# Fitting a nanobody to an Xcc1710-like domain

A tyrosine stands out on a strand of our target, the Xcc1710-like domain-containing protein, offering both a ring to pack against and a hydroxyl for hydrogen bonding. The starting nanobody meets this strand, a nearby helix and the adjoining loops.

Target sequence: MKFILDDNNSGHAIQNYGAFEITISGKVYRESLVIMPERIIPEWRPARFQELKQEDFAQLASLTPEIVVLGTGSKQHFPDHQLIRPLLEHQIGLEVMATDAACRTYNILMSEGRRVAAALIMIGE

Starting nanobody: EVQLVESGGGLVQAGGSLRLSCAASGRTNSIAIMGWFRQAPGKERTFVARILLKGGRTYYADSVKGRFTISRDNAKNTVYLQMNSLKPEDTAIYYCAAMQLNPRGLPTAYWGQGTQVTVSS

Predicted starting complex, target first:
């Protein structure tokens, strides 16, 4: 059994990341994903930053996190204000950064007991 | 670089209580989570309880909720597992675990050697 627990009360942590891969709980993911302390949503729709739509942020809002950490891939890119409106309407915080920084930030927030959702686009797409 | 030492295991009759301790030493300054796992004979190691060292939030496996309590002392480097209303099914080797985040925010796991708990009927 790996350090990171996989029950509903577990704190899923990101164990590693690299080009086109993120490792969580011993499993390697190769497509965009959303991670929260209590669940993992594989195959998140946007494969690249340019594919982000308002509906993707509405999906994140529906998960009712207190904060979203958006990893935009190899470089930081800021989504247009119109796209993030669902988060704003629900008073959900948003932090935007490159995906390597997002992975690290998620682990810190998760370890502090925060209700965080990290939406991660792969590095090197 | 982090060492974990468990104590407090032993033999107890069903319905009894035990308190396990886990002391962390070494480079402990960035330990974020400590917890307990157990391994019954012939089974895989399973989660029992954990505590977030910042804020003290606790989490429990369903099988132990209401009977076991994880806590820590003011020193921050020792955690306890109070085990009440013990059942024969709680018989296992109990392992302390810690998660340390390195400066890049990646986790490293540390495990103790385990302490035997045996609950007789």

Every structure and binding effect here is computed rather than measured. Residues are numbered sequentially along each chain, not by an antibody scheme. Each step changes the binder and compares it with the reference, the best design so far.

## Step 1: R50F, R57Q, M99Y

In the binder's CDR2, R50 rests on target L5 and S10 and hydrogen-bonds to the backbone of N9 and S10, while R57 bonds to the backbone of target G113. In CDR3, M99 lies against target F3. How should R50F, R57Q and M99Y affect binding?

Result: Binding is likely much impaired relative to the reference. No reliable pose emerges. Phenylalanine cannot make arginine's hydrogen bonds, a plausible cost, though any of the changes could contribute.

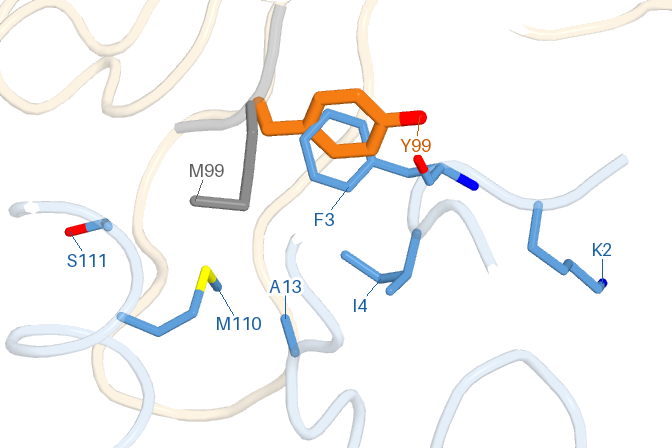
M99Y, laid onto the reference pose near target F3, A13 and M110, with the old side chain gray, the new one orange and target residues blue. Here and below, any dashes link polar atoms that lie close in one sampled model; a bond that most other predictions lack is treated as absent in the text.

## Step 2: L52F, G105F, L106G, P107F

CDR2's L52 grazes target M110 through G113. In CDR3, the G105 backbone bonds to target N107, L106 leans on target Y17, and P107 covers target I14 and Q15. Do L52F, G105F, L106G and P107F damage binding?

Result: They do; predicted binding suffers. The binder's placement is uncertain, but moving a glycine and removing a proline may reshape CDR3.

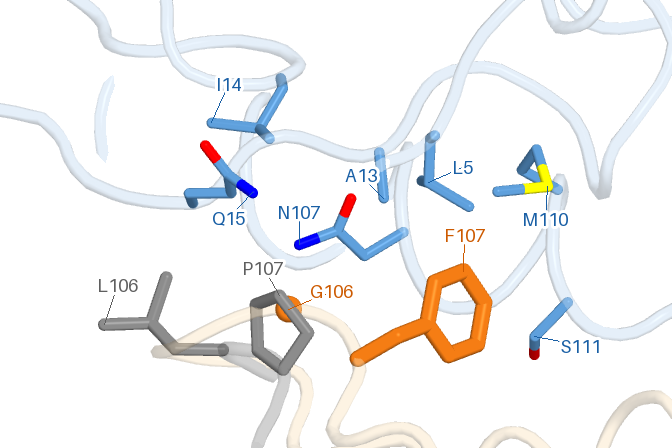
P107F and L106G, with target A13, I14, Q15 and N107.

## Step 3: G55S, R57I, R104E

CDR2's G55 has no steady contact, and R57 bonds to target G113. CDR3's R104 bonds to target Y17 but sits near the target's own positively charged R104. Will the G55S, R57I, R104E variant bind worse?

Result: No, about equally in the prediction, so the reference stays. In a shifted pose, S55 brushes target E112 and G113, I57 rests on G113, and E104 skims target R104 and I108. Relief from charge repulsion may be offset by lost bonds, including binder K54's salt bridge to target E112.

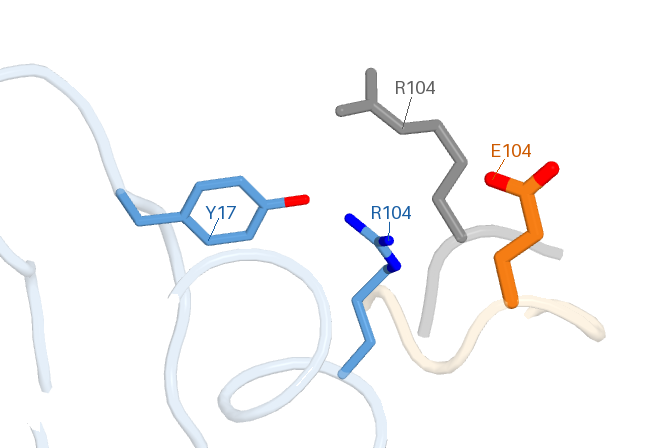
Binder R104E, with target Y17 and R104.

## Step 4: Y59L, A98V, M99F, A109M

CDR2's Y59 just reaches target N9. In CDR3, M99 and A109 press on target F3, which A98 only grazes. Can Y59L, A98V, M99F and A109M together out-bind the reference?

Result: No, the variant is predicted to tie and is not kept. F99 and M109 retain target F3 and add S111 and M1, respectively, while L59 and V98 make little or no contact. The extra packing may merely balance lost hydrogen bonds to target S10 and Y17.

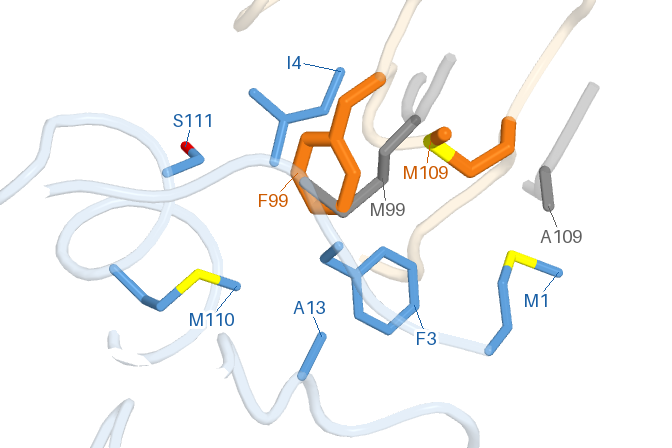
M99F and A109M, with target M1, F3 and S111.

## Step 5: I33L, L52K, R57M, P107D

CDR1's I33 and CDR2's L52 lightly touch the target around M110. Binder R57 bonds to target G113, and P107 sits on target I14 and Q15. If I33L, L52K, R57M and P107D were made, would binding suffer?

Result: Yes, predicted binding would suffer greatly. There is no dependable pose. One possible cost is placing aspartate's charge where proline packs against the strand.

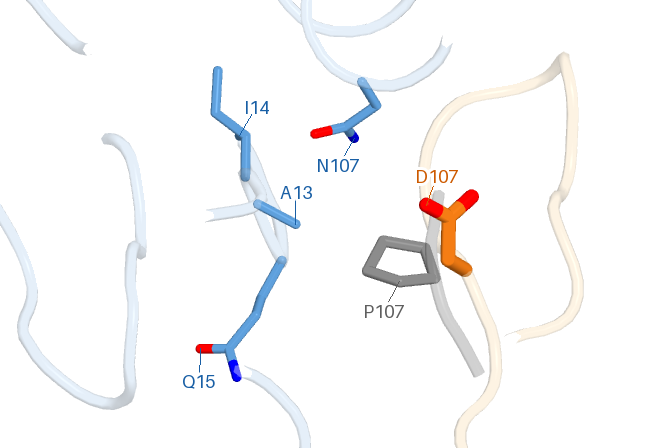
P107D on the reference pose, with target I14, Q15 and N107.

## Step 6: A98L, L101N, L106G

Within CDR3, A98 grazes target F3, L101 lies against target N107 and I108 in the helix, and L106 meets target Y17. What should we expect from A98L, L101N and L106G?

Result: Binding is likely far weaker than the reference's. No clear pose forms, perhaps because losing both leucines strips nonpolar packing from helix and strand together.

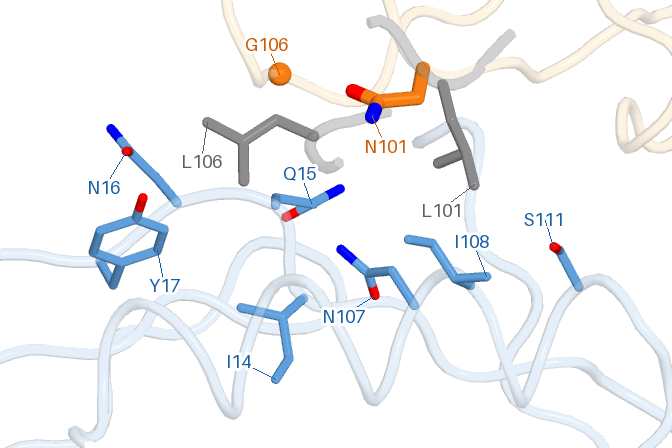
L101N and L106G on the reference pose, with target Y17, N107 and I108.

## Step 7: I33P, R50Y, R57T, L106I

Binder I33 skims target M110, R50 and R57 bond to the backbone of target loops, and L106 contacts target Y17. Do I33P, R50Y, R57T and L106I harm binding?

Result: They do; computed binding drops sharply. Without a trustworthy pose, the arginines' missing hydrogen bonds and proline's constraint on CDR1 are only possible explanations.

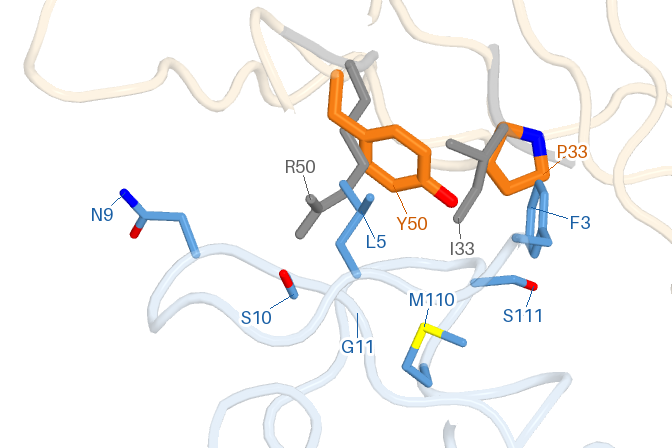
R50Y and I33P on the reference pose, with target L5, N9, S10 and M110.

## Step 8: L52T, M99Y, P107K, A109Q

Binder L52 brushes target M110 through G113, M99 and A109 contact target F3, and P107 rests on target I14 and Q15. Will the L52T, M99Y, P107K, A109Q variant bind worse?

Result: Yes, far worse in the prediction. The pose is unresolved. Every replacement is more polar, which may make these side chains costlier to bury.

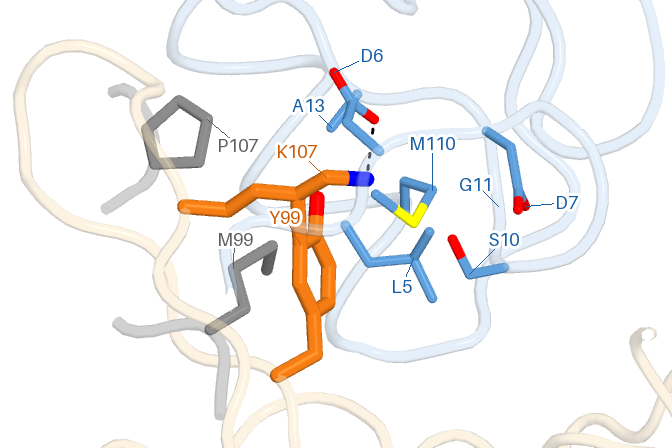
P107K and M99Y, with target L5, S10, A13 and M110.

## Step 9: R50Y

Binder R50 lies along target L5 and S10 and bonds to the backbone of N9 and S10. Can R50Y alone out-bind the reference?

Result: No, it is predicted to fall far short. This change by itself leaves no reliable pose. A rigid aromatic ring probably cannot reproduce arginine's flexible reach and its hydrogen bonds to the loop.

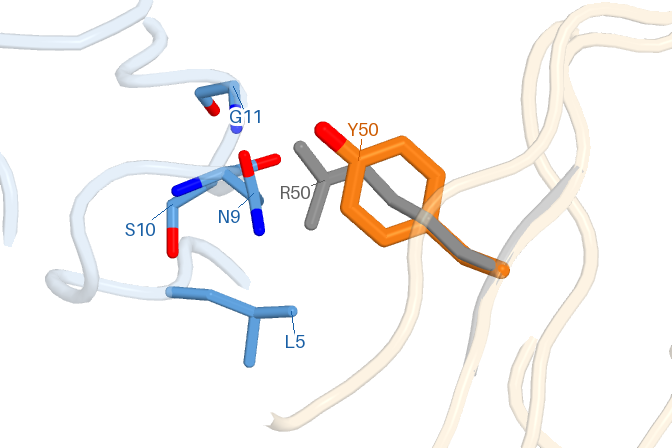
R50Y on the reference pose, with target L5, N9, S10 and G11.

## Step 10: P107L

CDR3's P107 fits against target I14 and Q15, where a loop meets the strand. With P107L alone, would binding suffer?

Result: Yes, modelled binding would suffer severely. No convincing pose remains to explain why. Leucine's branched shape may fit poorly here, so being nonpolar is apparently not enough.

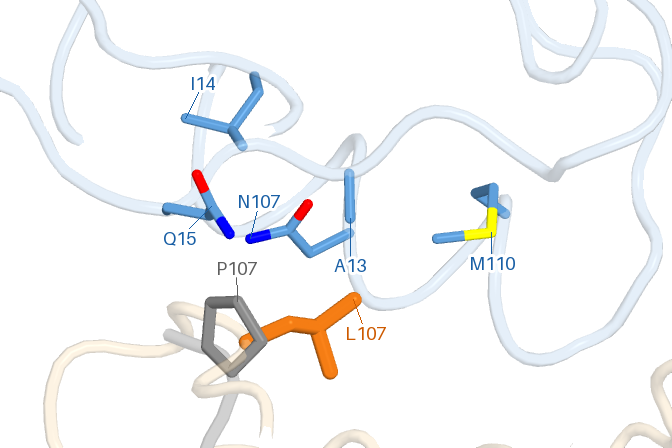
P107L, with target A13, I14, Q15 and N107.

## Step 11: I33F, L101E, L106D, P107V

Binder I33 grazes target M110, L101 contacts target N107 and I108, L106 meets target Y17, and P107 covers target I14 and Q15. How should I33F, L101E, L106D and P107V fare?

Result: Binding is likely greatly impaired. The binder cannot be placed with confidence. Carboxylates are costly to remove from water and probably substitute poorly for packed leucines.

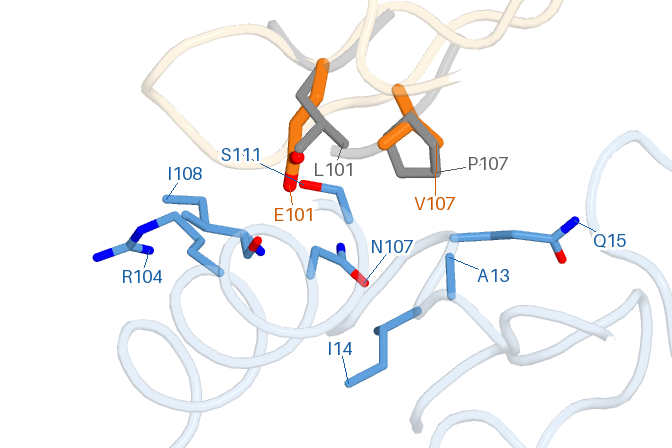
P107V and L101E on the reference pose, with target I14, Q15, N107 and I108.

## Step 12: P107M

The reference is still the starting design, with its P107 against target I14 and Q15. Does P107M damage binding?

Result: It doesn't; predicted binding improves greatly, and this becomes the reference. The pose shifts as M107 nestles against target A13 and N107, and its backbone hydrogen-bonds to that of target I14. Binder I33, R50 and L106 gain packing on target M110, G11 and Q15, respectively, while some packing is lost, including M99's on target F3.

Replacing proline frees a backbone NH, but leucine does that too. The difference is probably methionine's slender, unbranched chain, which may fit between loop and helix and let the backbones approach.

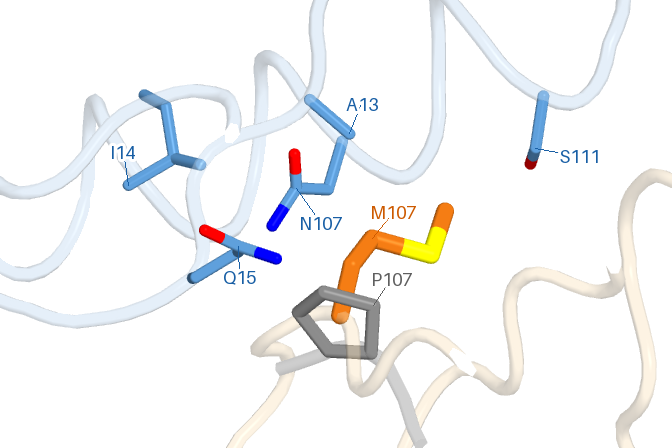
P107M, with target A13, I14, Q15 and N107.

## Step 13: M99W, R104E, G105K

In CDR3, M99 now only grazes target A13, and binder R104 skims target N16, Y17 and R104. The G105 backbone bonds to target N107. Will the M99W, R104E, G105K variant bind worse?

Result: No, it is predicted to bind better, and all three changes carry forward. W99 spreads over target G11, A13 and S25. K105 keeps the backbone bond and lies along target R104 and I108, while E104 makes only slight contact with target R104. Broader packing and less repulsion at binder position 104 may outweigh the loss of K54's salt bridge to target E112, though no change is isolated.

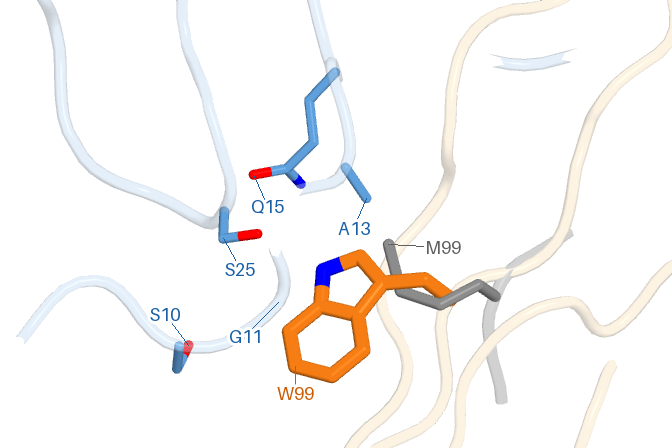
M99W, with target G11, A13 and S25.

## Step 14: L52T, L53W, R57I, A109N

In CDR2, L52 now rests on target P37, L53 has no steady partner, and R57 bonds to the backbone of target G113 and R114. CDR3's A109 just reaches target Q15. Can L52T, L53W, R57I and A109N together out-bind the reference?

Result: Yes, the prediction says they can, and the variant becomes the reference. In a shifted pose, N109 hydrogen-bonds to target Q15 and I57 lies against target G113. T52 makes only glancing contact, and W53 has no steady one. Elsewhere, binder I33 gains target S111, F47 gains target N9, and R50 rearranges its hydrogen bonds. The benefit may come from this overall reseating.

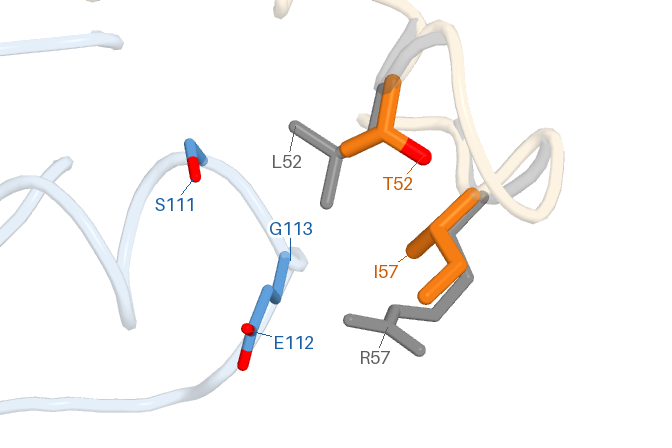
R57I and L52T, with the old binder laid onto the new pose beside target S111, E112 and G113.

## Step 15: A32L, I57S, Y59I

CDR1's A32 brushes target S111. In CDR2, I57 and Y59 both press on target G113, and Y59 also bonds to its backbone. If A32L, I57S and Y59I were made, would binding suffer?

Result: Yes, predicted binding would suffer heavily. The pose moves and L32 gains packing on target S111, but S57 only grazes target G113 and I59 only skims target P37. Binder R50 and W99 lose hydrogen bonds to target S10 and G11. Releasing G113 may unsettle the wider interface.

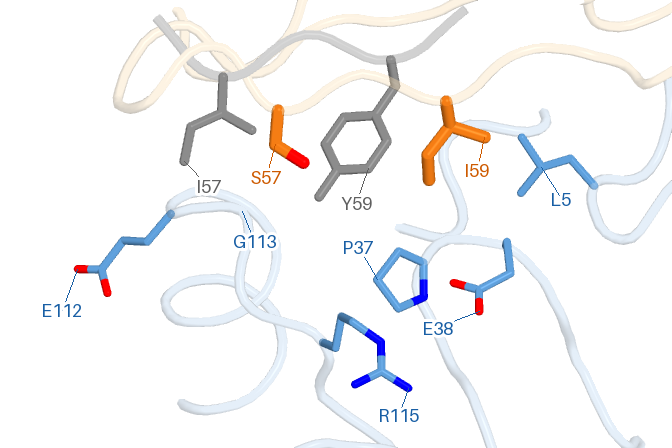
Y59I and I57S, with target P37, E38 and G113.

## Step 16: L106I

CDR3's L106 lies across target Q15, N16 and Y17 on the strand. What should L106I do to binding?

Result: Binding is likely comparable to the reference, so leucine stays. I106 keeps its packing on target Q15 and Y17 but not N16, while binder L101 gains target I108. This stretch seems to accept either branching pattern.

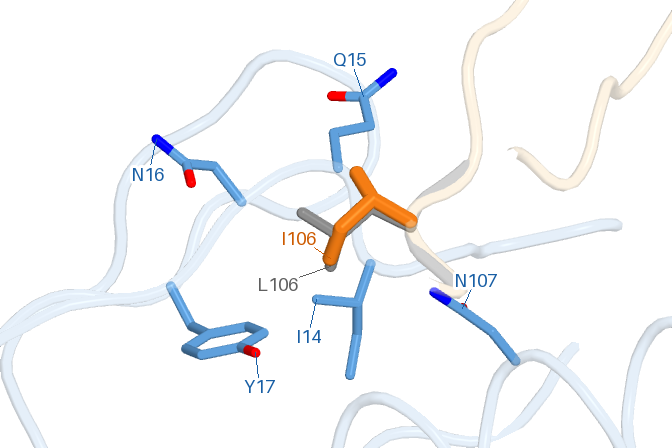
L106I, with target Q15, N16 and Y17.

## Step 17: I33H, R50H, L106Y

Binder I33 contacts target M110 and S111, and L106 covers target Q15 through Y17. Binder R50 bonds to target S10, rests on G11 and forms a salt bridge with E38. Do I33H, R50H and L106Y damage binding?

Result: They do; predicted binding falls steeply, and the reference stands. No credible pose appears. Histidine, shorter than arginine and mostly neutral, probably cannot sustain the salt bridge, though the other changes may also hurt.

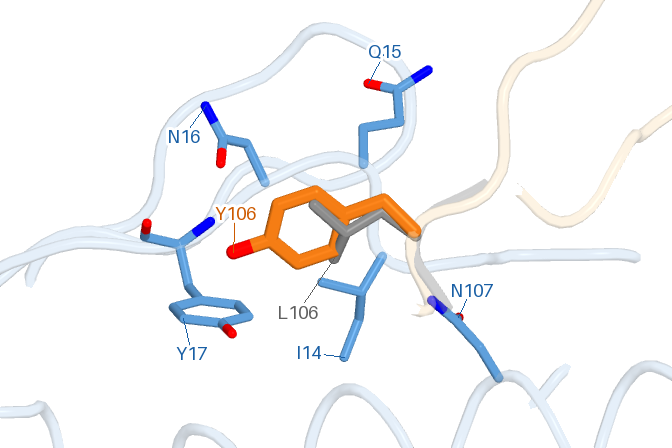
L106Y on the reference pose, with target Q15, N16 and Y17.

## The resulting design

The best design is the one from step 14, predicted to bind far better than the start, with a confidently modelled interface. It carries L52T, L53W, R57I, M99W, R104E, G105K, P107M and A109N.

Final nanobody: EVQLVESGGGLVQAGGSLRLSCAASGRTNSIAIMGWFRQAPGKERTFVARITWKGGITYYADSVKGRFTISRDNAKNTVYLQMNSLKPEDTAIYYCAAWQLNPEKLMTNYWGQGTQVTVSS

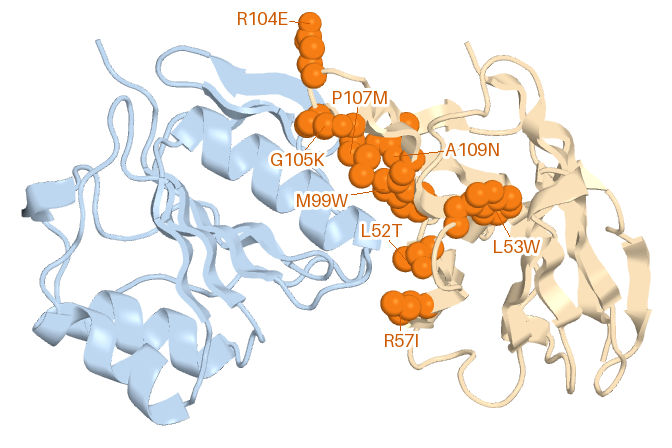
The whole final complex, with the target pale blue, the binder pale orange and the side chains that differ from the start as orange spheres.

## What this target wants

The predictions most clearly favor arginine at binder position 50, reaching target S10, G11 and E38, and flexible, unbranched methionine at 107, packing against target A13 and N107 while its backbone pairs with I14. At 106, either leucine or isoleucine suits the target strand around Y17. Single changes support each of these preferences.

The rest is inferred from contacts and grouped changes. In CDR3, the predictions favor a broad tryptophan at 99 over target G11, a long side chain at 105 along target R104 and I108, and a small amide at 109 bonding to target Q15. Elsewhere, the binder's nonpolar I33 meets target M110 and S111, framework F47 covers target N9 and S10, and I57 and Y59 hold target G113.

The predictions disfavor rings in place of binder R50, and leucine at 107. Less certainly, they argue against charge at 107, replacing the leucines at 101 and 106 with small or acidic residues, and trimming the side chains that hold target G113.